# Refining a minibinder for a tetracyclin repressor-like domain

The starting design was an 87-residue helical minibinder modelled against a tetracyclin repressor-like C-terminal domain-containing protein from the Bacteroidota/Chlorobiota group. All structures and binding effects here were predicted by computation, not measured.

Target sequence: MKENNTDQITSKIELSLLAAELYQKKGRLSMRDLINKSEISITMIYDLFPNKDALISYAYPSMVFQYWAMIDEIDDFHKLVISEKLGNFIYSMFEMFSDHELFVKDTFTRLVACKGVKSDFADEVSAVYKDFLTRDSNLSITAGLVTRPFFYRWMTSQFIAVIEYWIRDTSTNKERTIGLVDKACSLFEDVLYSELIDKGFDFSKYLYTTLNTTFRDKS

Starting binder sequence: MEEEEEEEEEELDDLYEEILERLIRKNFSRGVKNPGDFVKAWAKARKELLKYKEEYGLSDDDVKSIESIVYLHAAFRPLFREVAREE

Folding the sequences together gives this model.
């Protein structure tokens, strides 16, 4: 009987999340503790992950997979406006990060943010943004932009920066970060649901053609 | 055939991302002090983008998409800098 790829992915998710939990409790990951708690042999663990850092960093994509499972239970989630979807995602991720705050503080910048939008986490976050934007019925004016993968990567880059701010946020219950996110999601929706991008492009074109040259190049 | 078109689209998206990163780094990596400095940075970024348009054969839609993201980046940049200051 052949192994199921779904079973391997489930094992990677469970193992990486357990590793994050153990790291949270002790301030580091002991492979002995992981083997004992998971009842997975060291040989099997290294079949799944080439090294300890790969295992630890996989907790971040695993949290995005947990997010997908959570919204799959919500009827009519796709009918929310973009600010509500973004807020739901970002706050759900922050709840999972709060449950593992020491782990996130010690590992996020070193294992995830250093890779920018090239990390597995960034790929999974970009997939969430792609789903939100391509299913949104209110984005008719900006349809070209919202289908571009480099737009999702840009959004992901902003989220990574917000996570690094969240890590440094010493306010009660991360209230400064929460306020930032609330304002940013609202502004983002207002811009995307309006004609501001199209009008800004037209204005930019006018400024360049009118202000930068009084002579036309020969076409 | 469909796999070749999909891979070609991915290569184009990587190019757009590189252009976007260059424009942001060169023109909006620092804060904007006043509306005049913003207009100058924007005009400079568009001039560079039009050079890339010719060099890489970008469409008008490509130019619009890239410039739109540069504008969004500039609009949101103060929020992230403001919050980095404390404690």
């Amino acid at each position: 009987m052949k192994e199921n790829n779904t079973d391997q992915i489930t094992s990677k998710i469970e193992l990486s999340l357990l590793a994050a939990e153990l790291y949270q409790k002790k301030g580091r990951l002991s492979m002995r503790d992981l083997i004992n708690k998971s009842e997975i042999s060291i040989t099997m663990i290294y079949d799944l992950f080439p090294n300890k850092d790969a295992l630890i960093s996989y907790a971040y994509p695993s949290m995005v997979f947990q997010y997908w499972a959570m919204i799959d239970e919500i009827d009519d989630f796709h009918k929310l406006v973009i600010s509500e979807k973004l807020g739901n995602f970002i706050y759900s991720m922050f709840e999972m990060f709060s449950d593992h705050e020491l782990f996130v503080k010690d590992t996020f910048t070193r294992l995830v943010a250093c890779k920018g939008v090239k990390s597995d986490f960034a790929d999974e976050v970009s997939a969430v943004y792609k789903d939100f934007l391509t299913r949104d019925s209110n984005l008719s004016i900006t349809a070209g932009l919202v289908t571009r993968p480099f737009f999702y990567r840009w959004m992901t880059s902003q989220f990574i920066a917000v996570i690094e701010y969240w890590i440094r946020d010493t306010s009660t219950n991360k209230e400064r970060t929460i306020g930032l996110v609330d304002k940013a999601c609202s502004l983002f929706e207002d811009v995307l649901y309006s004609e501001l991008i199209d009008k800004g492009f037209d204005f930019s074109k006018y400024l360049y053609t009118t202000l930068n040259t009084t002579f036309r190049d020969k076409s | 055939m469909e796999e070749e078109e999909e891979e070609e689209e991915e290569e184009l998206d990587d190019l757009y991302e590189e252009i976007l990163e260059r424009l942001i780094r060169k023109n909006f990596s620092r804060g904007v002090k006043n509306p005049g400095d913003f207009v100058k940075a924007w005009a400079k970024a568009r001039k560079e983008l039009l050079k890339y348009k010719e060099e890489y054969g970008l469409s008008d839609d490509d130019v619009k998409s890239i410039e739109s993201i540069v504008y969004l980046h500039a609009a949101f940049r103060p929020l992230f800098r403001e919050v980095a200051r404390e404690e």

Binder helix 3 supplied most of the interface, laying I69, L72, F76, L79, F80 and V83 along a largely hydrophobic surface that included target F150, F151, W154, L180 and L187. Helix 1 paired D14 and E17 with target R153, while helix 2 rested against target S204, K205 and Y208.

Each step mutated the baseline, the best design up to that point, and was compared with it.

## Step 1: I66R and L79Y

I66R and L79Y, both in helix 3, were predicted to be harmful. I66 had packed against target F150 and L79 against target L180. Charge and added bulk may have suited these nonpolar contacts poorly, but the variant had no reliable pose to inspect. The baseline stayed.

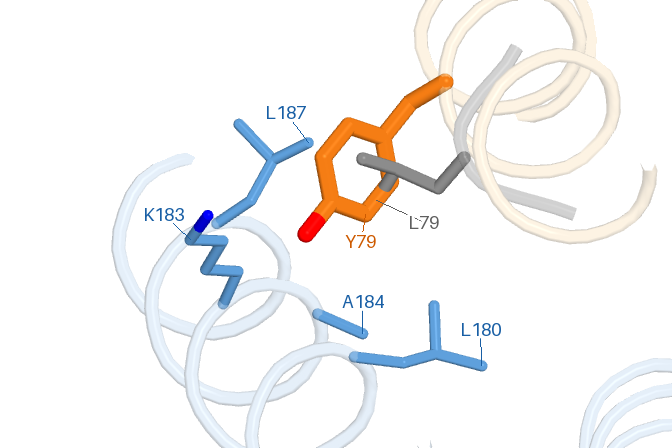
L79Y near target L180 and L187, with the old side chain gray, the new one orange and target residues blue. These views use one predicted model apiece and draw its polar contacts as dashes; some don't hold up in repeat predictions, and the text doesn't count them.

## Step 2: D62E and V83M

The calculation was indifferent to D62E with V83M. Position 62 lost its salt bridge to target R148. In a shifted pose, M83 kept contact with target Y165 and exchanged target L180 for A161 and V162, so new packing may have offset the losses. Neither mutation was kept.

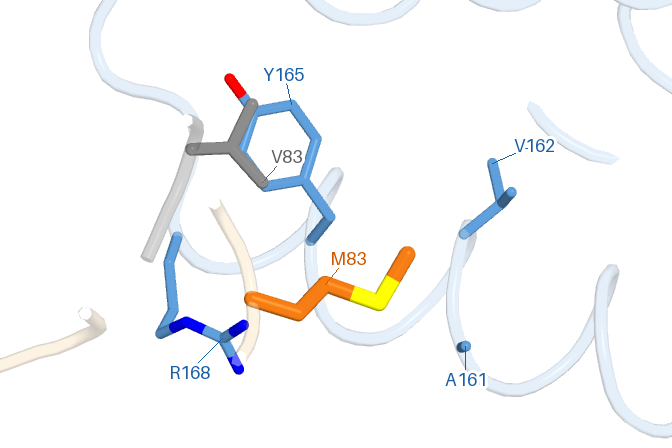
V83M by target A161, V162 and Y165, with the old binder overlaid on the new pose.

## Step 3: K64F and H73L

K64F with H73L was disfavored by the calculation and discarded. K64 had formed a salt bridge with target D198, and H73 a hydrogen bond with target W154. Neither hydrophobic replacement could make those bonds, although the uncertain pose left the cause unresolved.

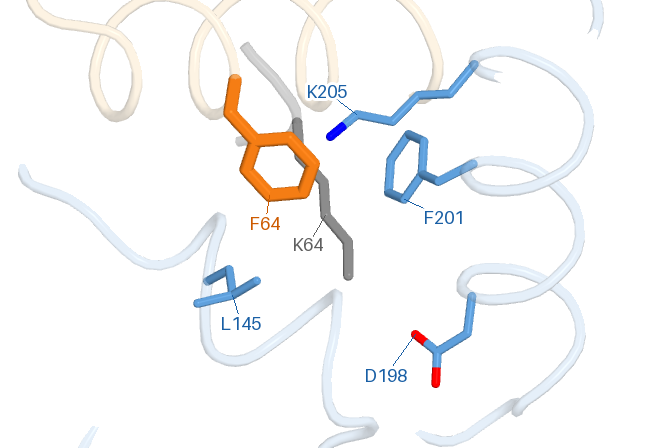
K64F near target D198 and F201.

## Step 4: S65W and L72M

The pair S65W and L72M was predicted to be harmful. S65 had only grazed target L145, R148 and F150, while L72 nestled against target F151, W154 and V191. Tryptophan may have been too large, or methionine a poorer fit. No dependable pose emerged, and the baseline stood.

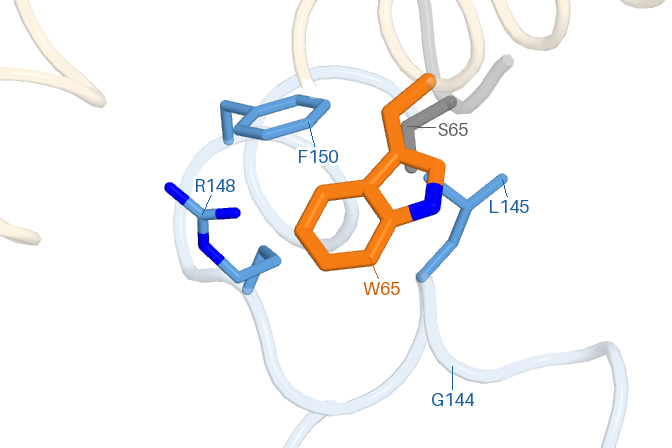
S65W beside target L145, R148 and F150.

## Step 5: V63I and K64H

V63I and K64H were predicted to be harmless, but brought no gain and were not retained. Position 63 had no lasting target contact in either form. H64 replaced the salt bridge to target D198 with a hydrogen bond, suggesting that lysine was not essential there.

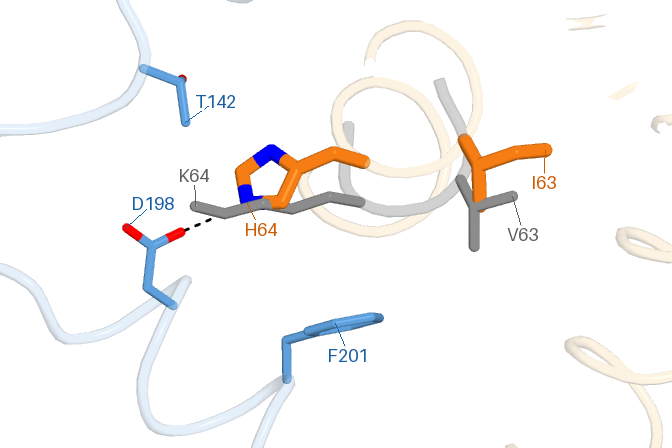
K64H and V63I near target D198 and F201.

## Step 6: E17D and I69V

E17D with I69V was neither favored nor disfavored. The shorter D17 lost the salt bridge to target R153 and packed on target F150. V69 preserved isoleucine's contacts with target F150, F151 and W154, so this aromatic cluster apparently tolerated a smaller branched residue. The baseline was unchanged.

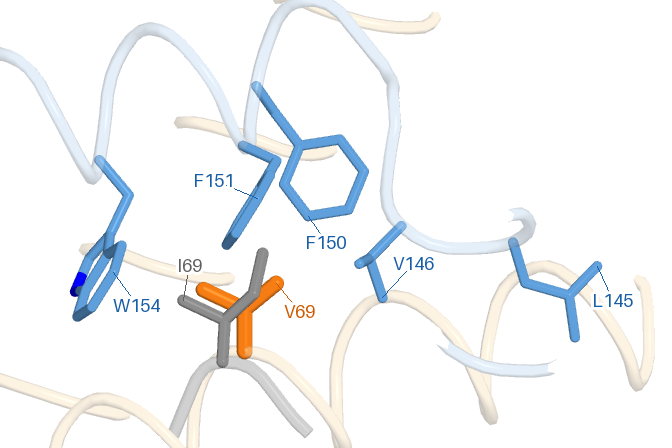
I69V against target F150, F151 and W154.

## Step 7: L72F and L79R

The calculation disfavored L72F and L79R, which were dropped. Phenylalanine may have crowded leucine's place beside target F151, W154 and V191, while arginine introduced charge where L79 had met target L180. Without a trustworthy pose, neither explanation could be checked.

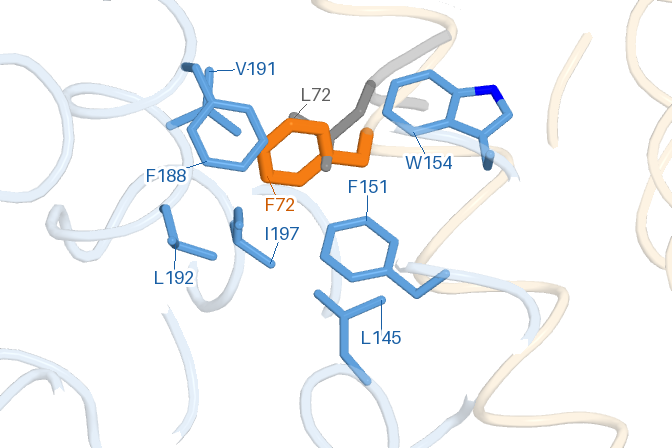
L72F among target F151, W154 and V191.

## Step 8: L72A and E87D

Shortening two side chains, through L72A and E87D, was predicted to be harmful, and the baseline remained. The pose was again uncertain. Alanine probably left a gap against target F151 and W154, and aspartate at the binder's tail may have fallen short of E87's salt-bridge partner, target R176.

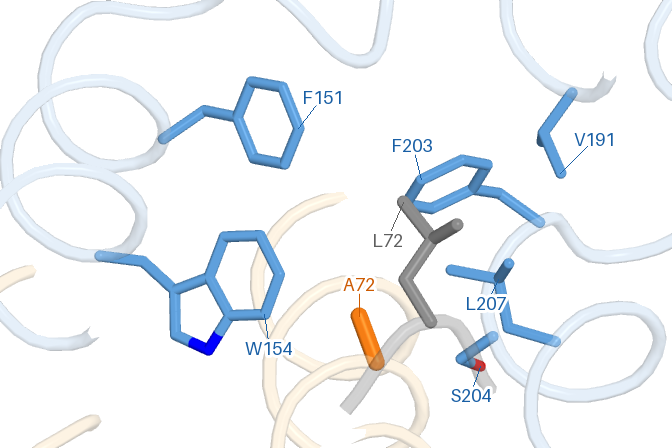
L72A near target F151, W154 and V191.

## Step 9: R46Y and P78N

R46Y with P78N was strongly favored by the calculation and became the baseline. In helix 2, Y46 kept arginine's packing on target K205 and Y208, added target S204, and removed a positive charge beside that lysine. Position 78 had no consistent contact before or after, but replacing proline may have steadied helix 3. The two contributions could not be separated.

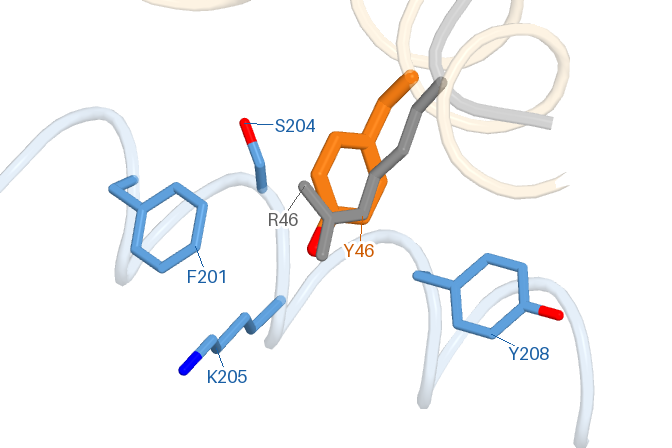
R46Y beside target S204, K205 and Y208.

## Step 10: D14Q and I69M

D14Q and I69M were predicted to be harmful and were set aside. D14, by then only brushing target R153, gave way to a neutral residue with no stable contact. M69 still met target F150, F151 and W154 but lost L145. The contacts did not clearly explain the decline.

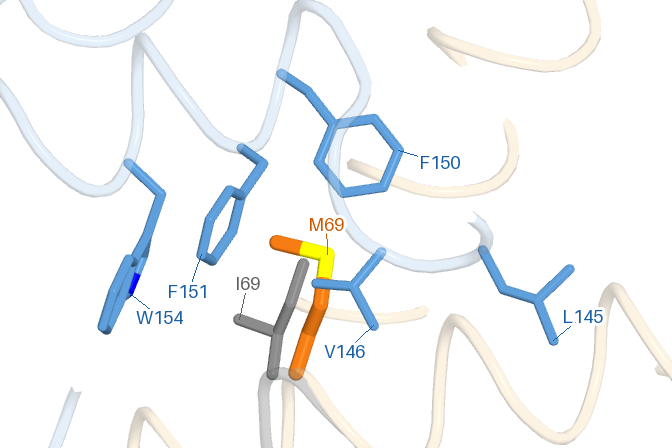
I69M near target L145, F150, F151 and W154.

## Step 11: L20Q and F76P

The calculation strongly disfavored L20Q with F76P, and both were rejected. L20 and F76 had each packed on target W154, with F76 also reaching target Q158, L187 and F188. No credible pose resulted. The mutations removed hydrophobic surface, and proline probably disrupted helix 3 as well.

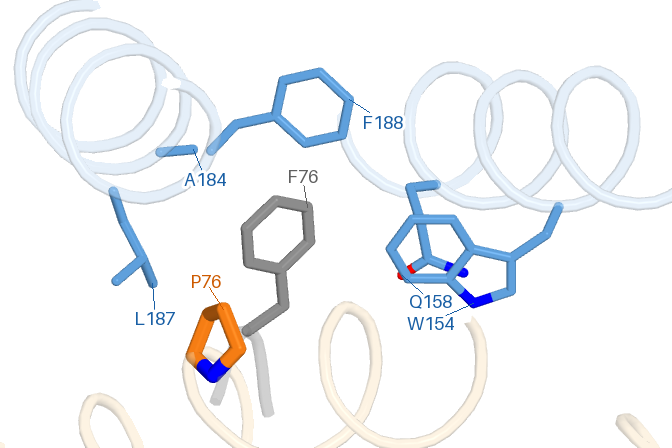
F76P near target W154, L187 and F188, with the variant overlaid on the earlier pose.

## Step 12: P35K and I69V

P35K with I69V was predicted to be helpful, and both were carried forward. V69 held target F150, F151 and W154, while binder D13 gained a salt bridge to target R148 as binder D62 lost one. Position 35 made no persistent contact either way. Removing its proline may have helped helix 2, though neither mutation was tested alone.

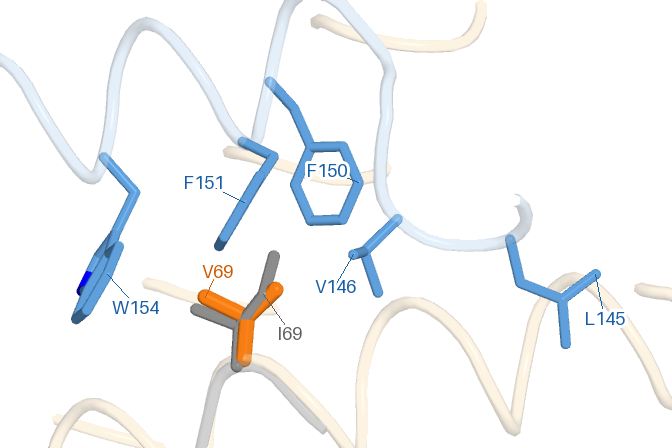
I69V against target F150, F151 and W154.

## Step 13: E17D and E67G

E17D and E67G were disfavored, leaving the baseline in place. This time D17 kept the salt bridge to target R153 and added packing on target F150. G67 lost glutamate's hydrogen bond to target S204 and may have loosened helix 3, making it the likelier, though unproven, cause.

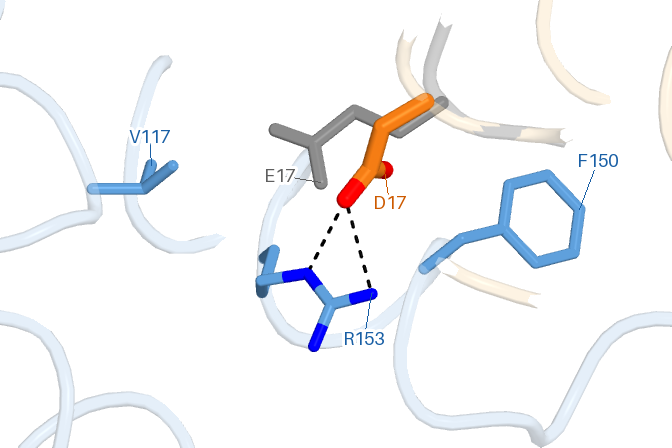
E17D near target F150 and R153.

## Step 14: Y46H and K64E

Y46H with K64E was predicted to be harmless, without improving on the baseline, which stayed. H46 lost tyrosine's packing on target S204 and Y208. E64 left target L145 and F201, hydrogen-bonded to the backbone of target F203, and approached the like-charged target D202. The pose shifted, bringing binder V32 and F38 onto target F215, perhaps in compensation.

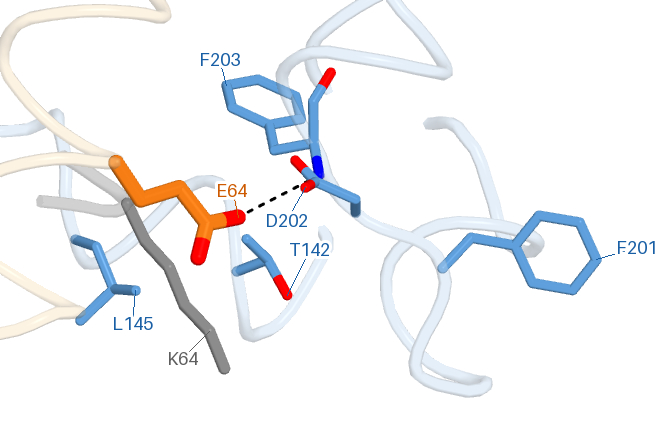
K64E near target D202 and F203.

## Step 15: V69Y and E86D

V69Y and E86D were predicted to be harmful and were not adopted. Y69 hydrogen-bonded to the backbone of target V146 but lost target W154, as did binder L20, suggesting that the ring was too bulky. D86 lost the backbone hydrogen bond that E86 had made with target R176.

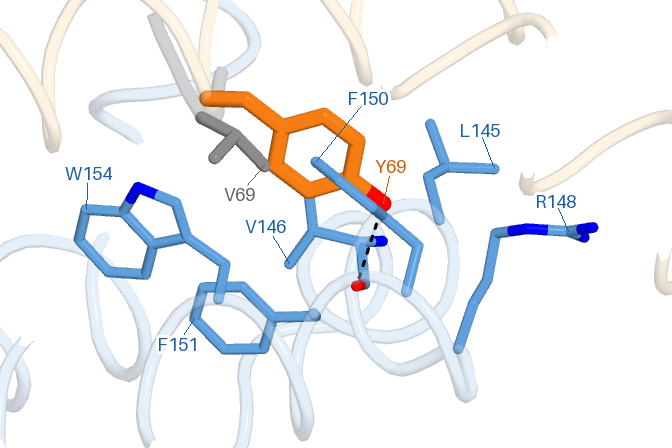
V69Y near target V146, F150 and W154.

## Step 16: D13T and V39D

The calculation favored D13T with V39D, and this variant became the baseline. T13 gave up the salt bridge to target R148 and packed on target P149, F150 and R153. In helix 2, D39 exchanged valine's packing on target L207 for a hydrogen bond to target Y208. As the pose shifted, binder D14 paired with target K118, and binder V32 and F38 reached target F215. The gain may have come from this wider rearrangement.

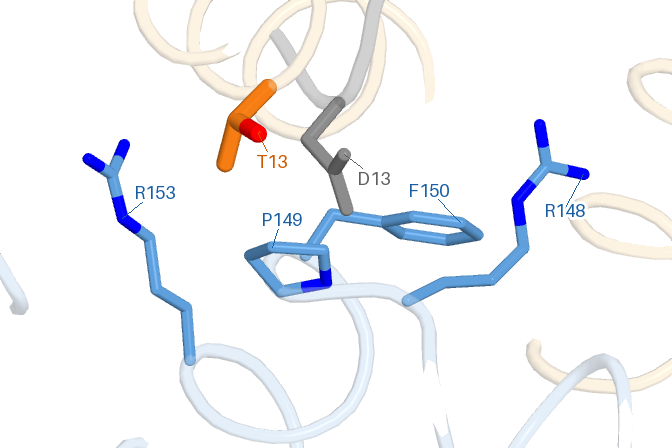
D13T beside target R148, P149, F150 and R153.

## Step 17: Y16E and V83I

Y16E and V83I were disfavored by the calculation and not kept. E16 still touched target F150 and gained a salt bridge to target R148, but binder D14 lost its own to target K118. I83 retained target L180 while trading target Y165 and R176 for K183. Diminished aromatic packing may have outweighed the new contacts.

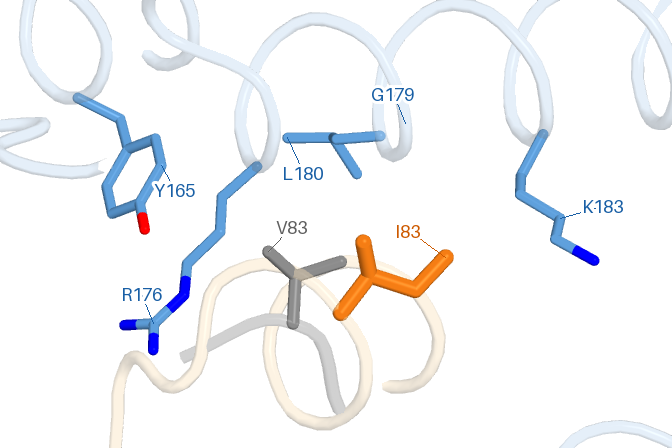
V83I near target Y165, R176, L180 and K183.

## The resulting design

The best design, from step 16, carried D13T, P35K, V39D, R46Y, I69V and P78N. It was strongly favored over the start, with a confidently predicted interface. Binder K35 and N78, initially without steady contacts, now hydrogen-bonded to target Y208 and T214, respectively.

Final binder sequence: MEEEEEEEEEELTDLYEEILERLIRKNFSRGVKNKGDFDKAWAKAYKELLKYKEEYGLSDDDVKSIESVVYLHAAFRNLFREVAREE

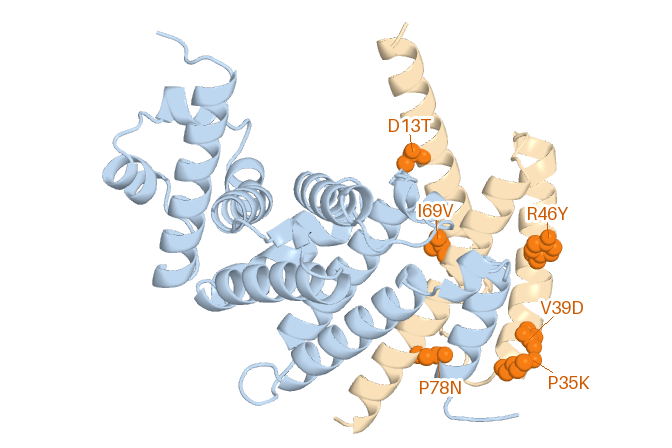
The final complex, with the target pale blue, the binder pale orange and mutated side chains as orange spheres.

## What the target wants

The predictions favored a hydrophobic face on binder helix 3. This meant a small branched residue at 69 and leucine at 72 against target F151 and W154, phenylalanine at 76 against target L187 and F188, and nonpolar L79, F80 and V83 along the surface around target L180. Binder L20 covered target W154 from helix 1.

Around that core, the favored design placed acidic D14 and D62 near target R153 and R148, aromatic F38 and Y71 against target Y208 and L211, and hydrogen-bonding residues at 35, 39, 73 and 78. Position 64 tolerated several polar side chains.

Since mutations came in pairs, the cautions remain inferences. The predictions argued against proline or glycine within helix 3, larger residues at 69, replacing L72, and tyrosine or arginine at 79.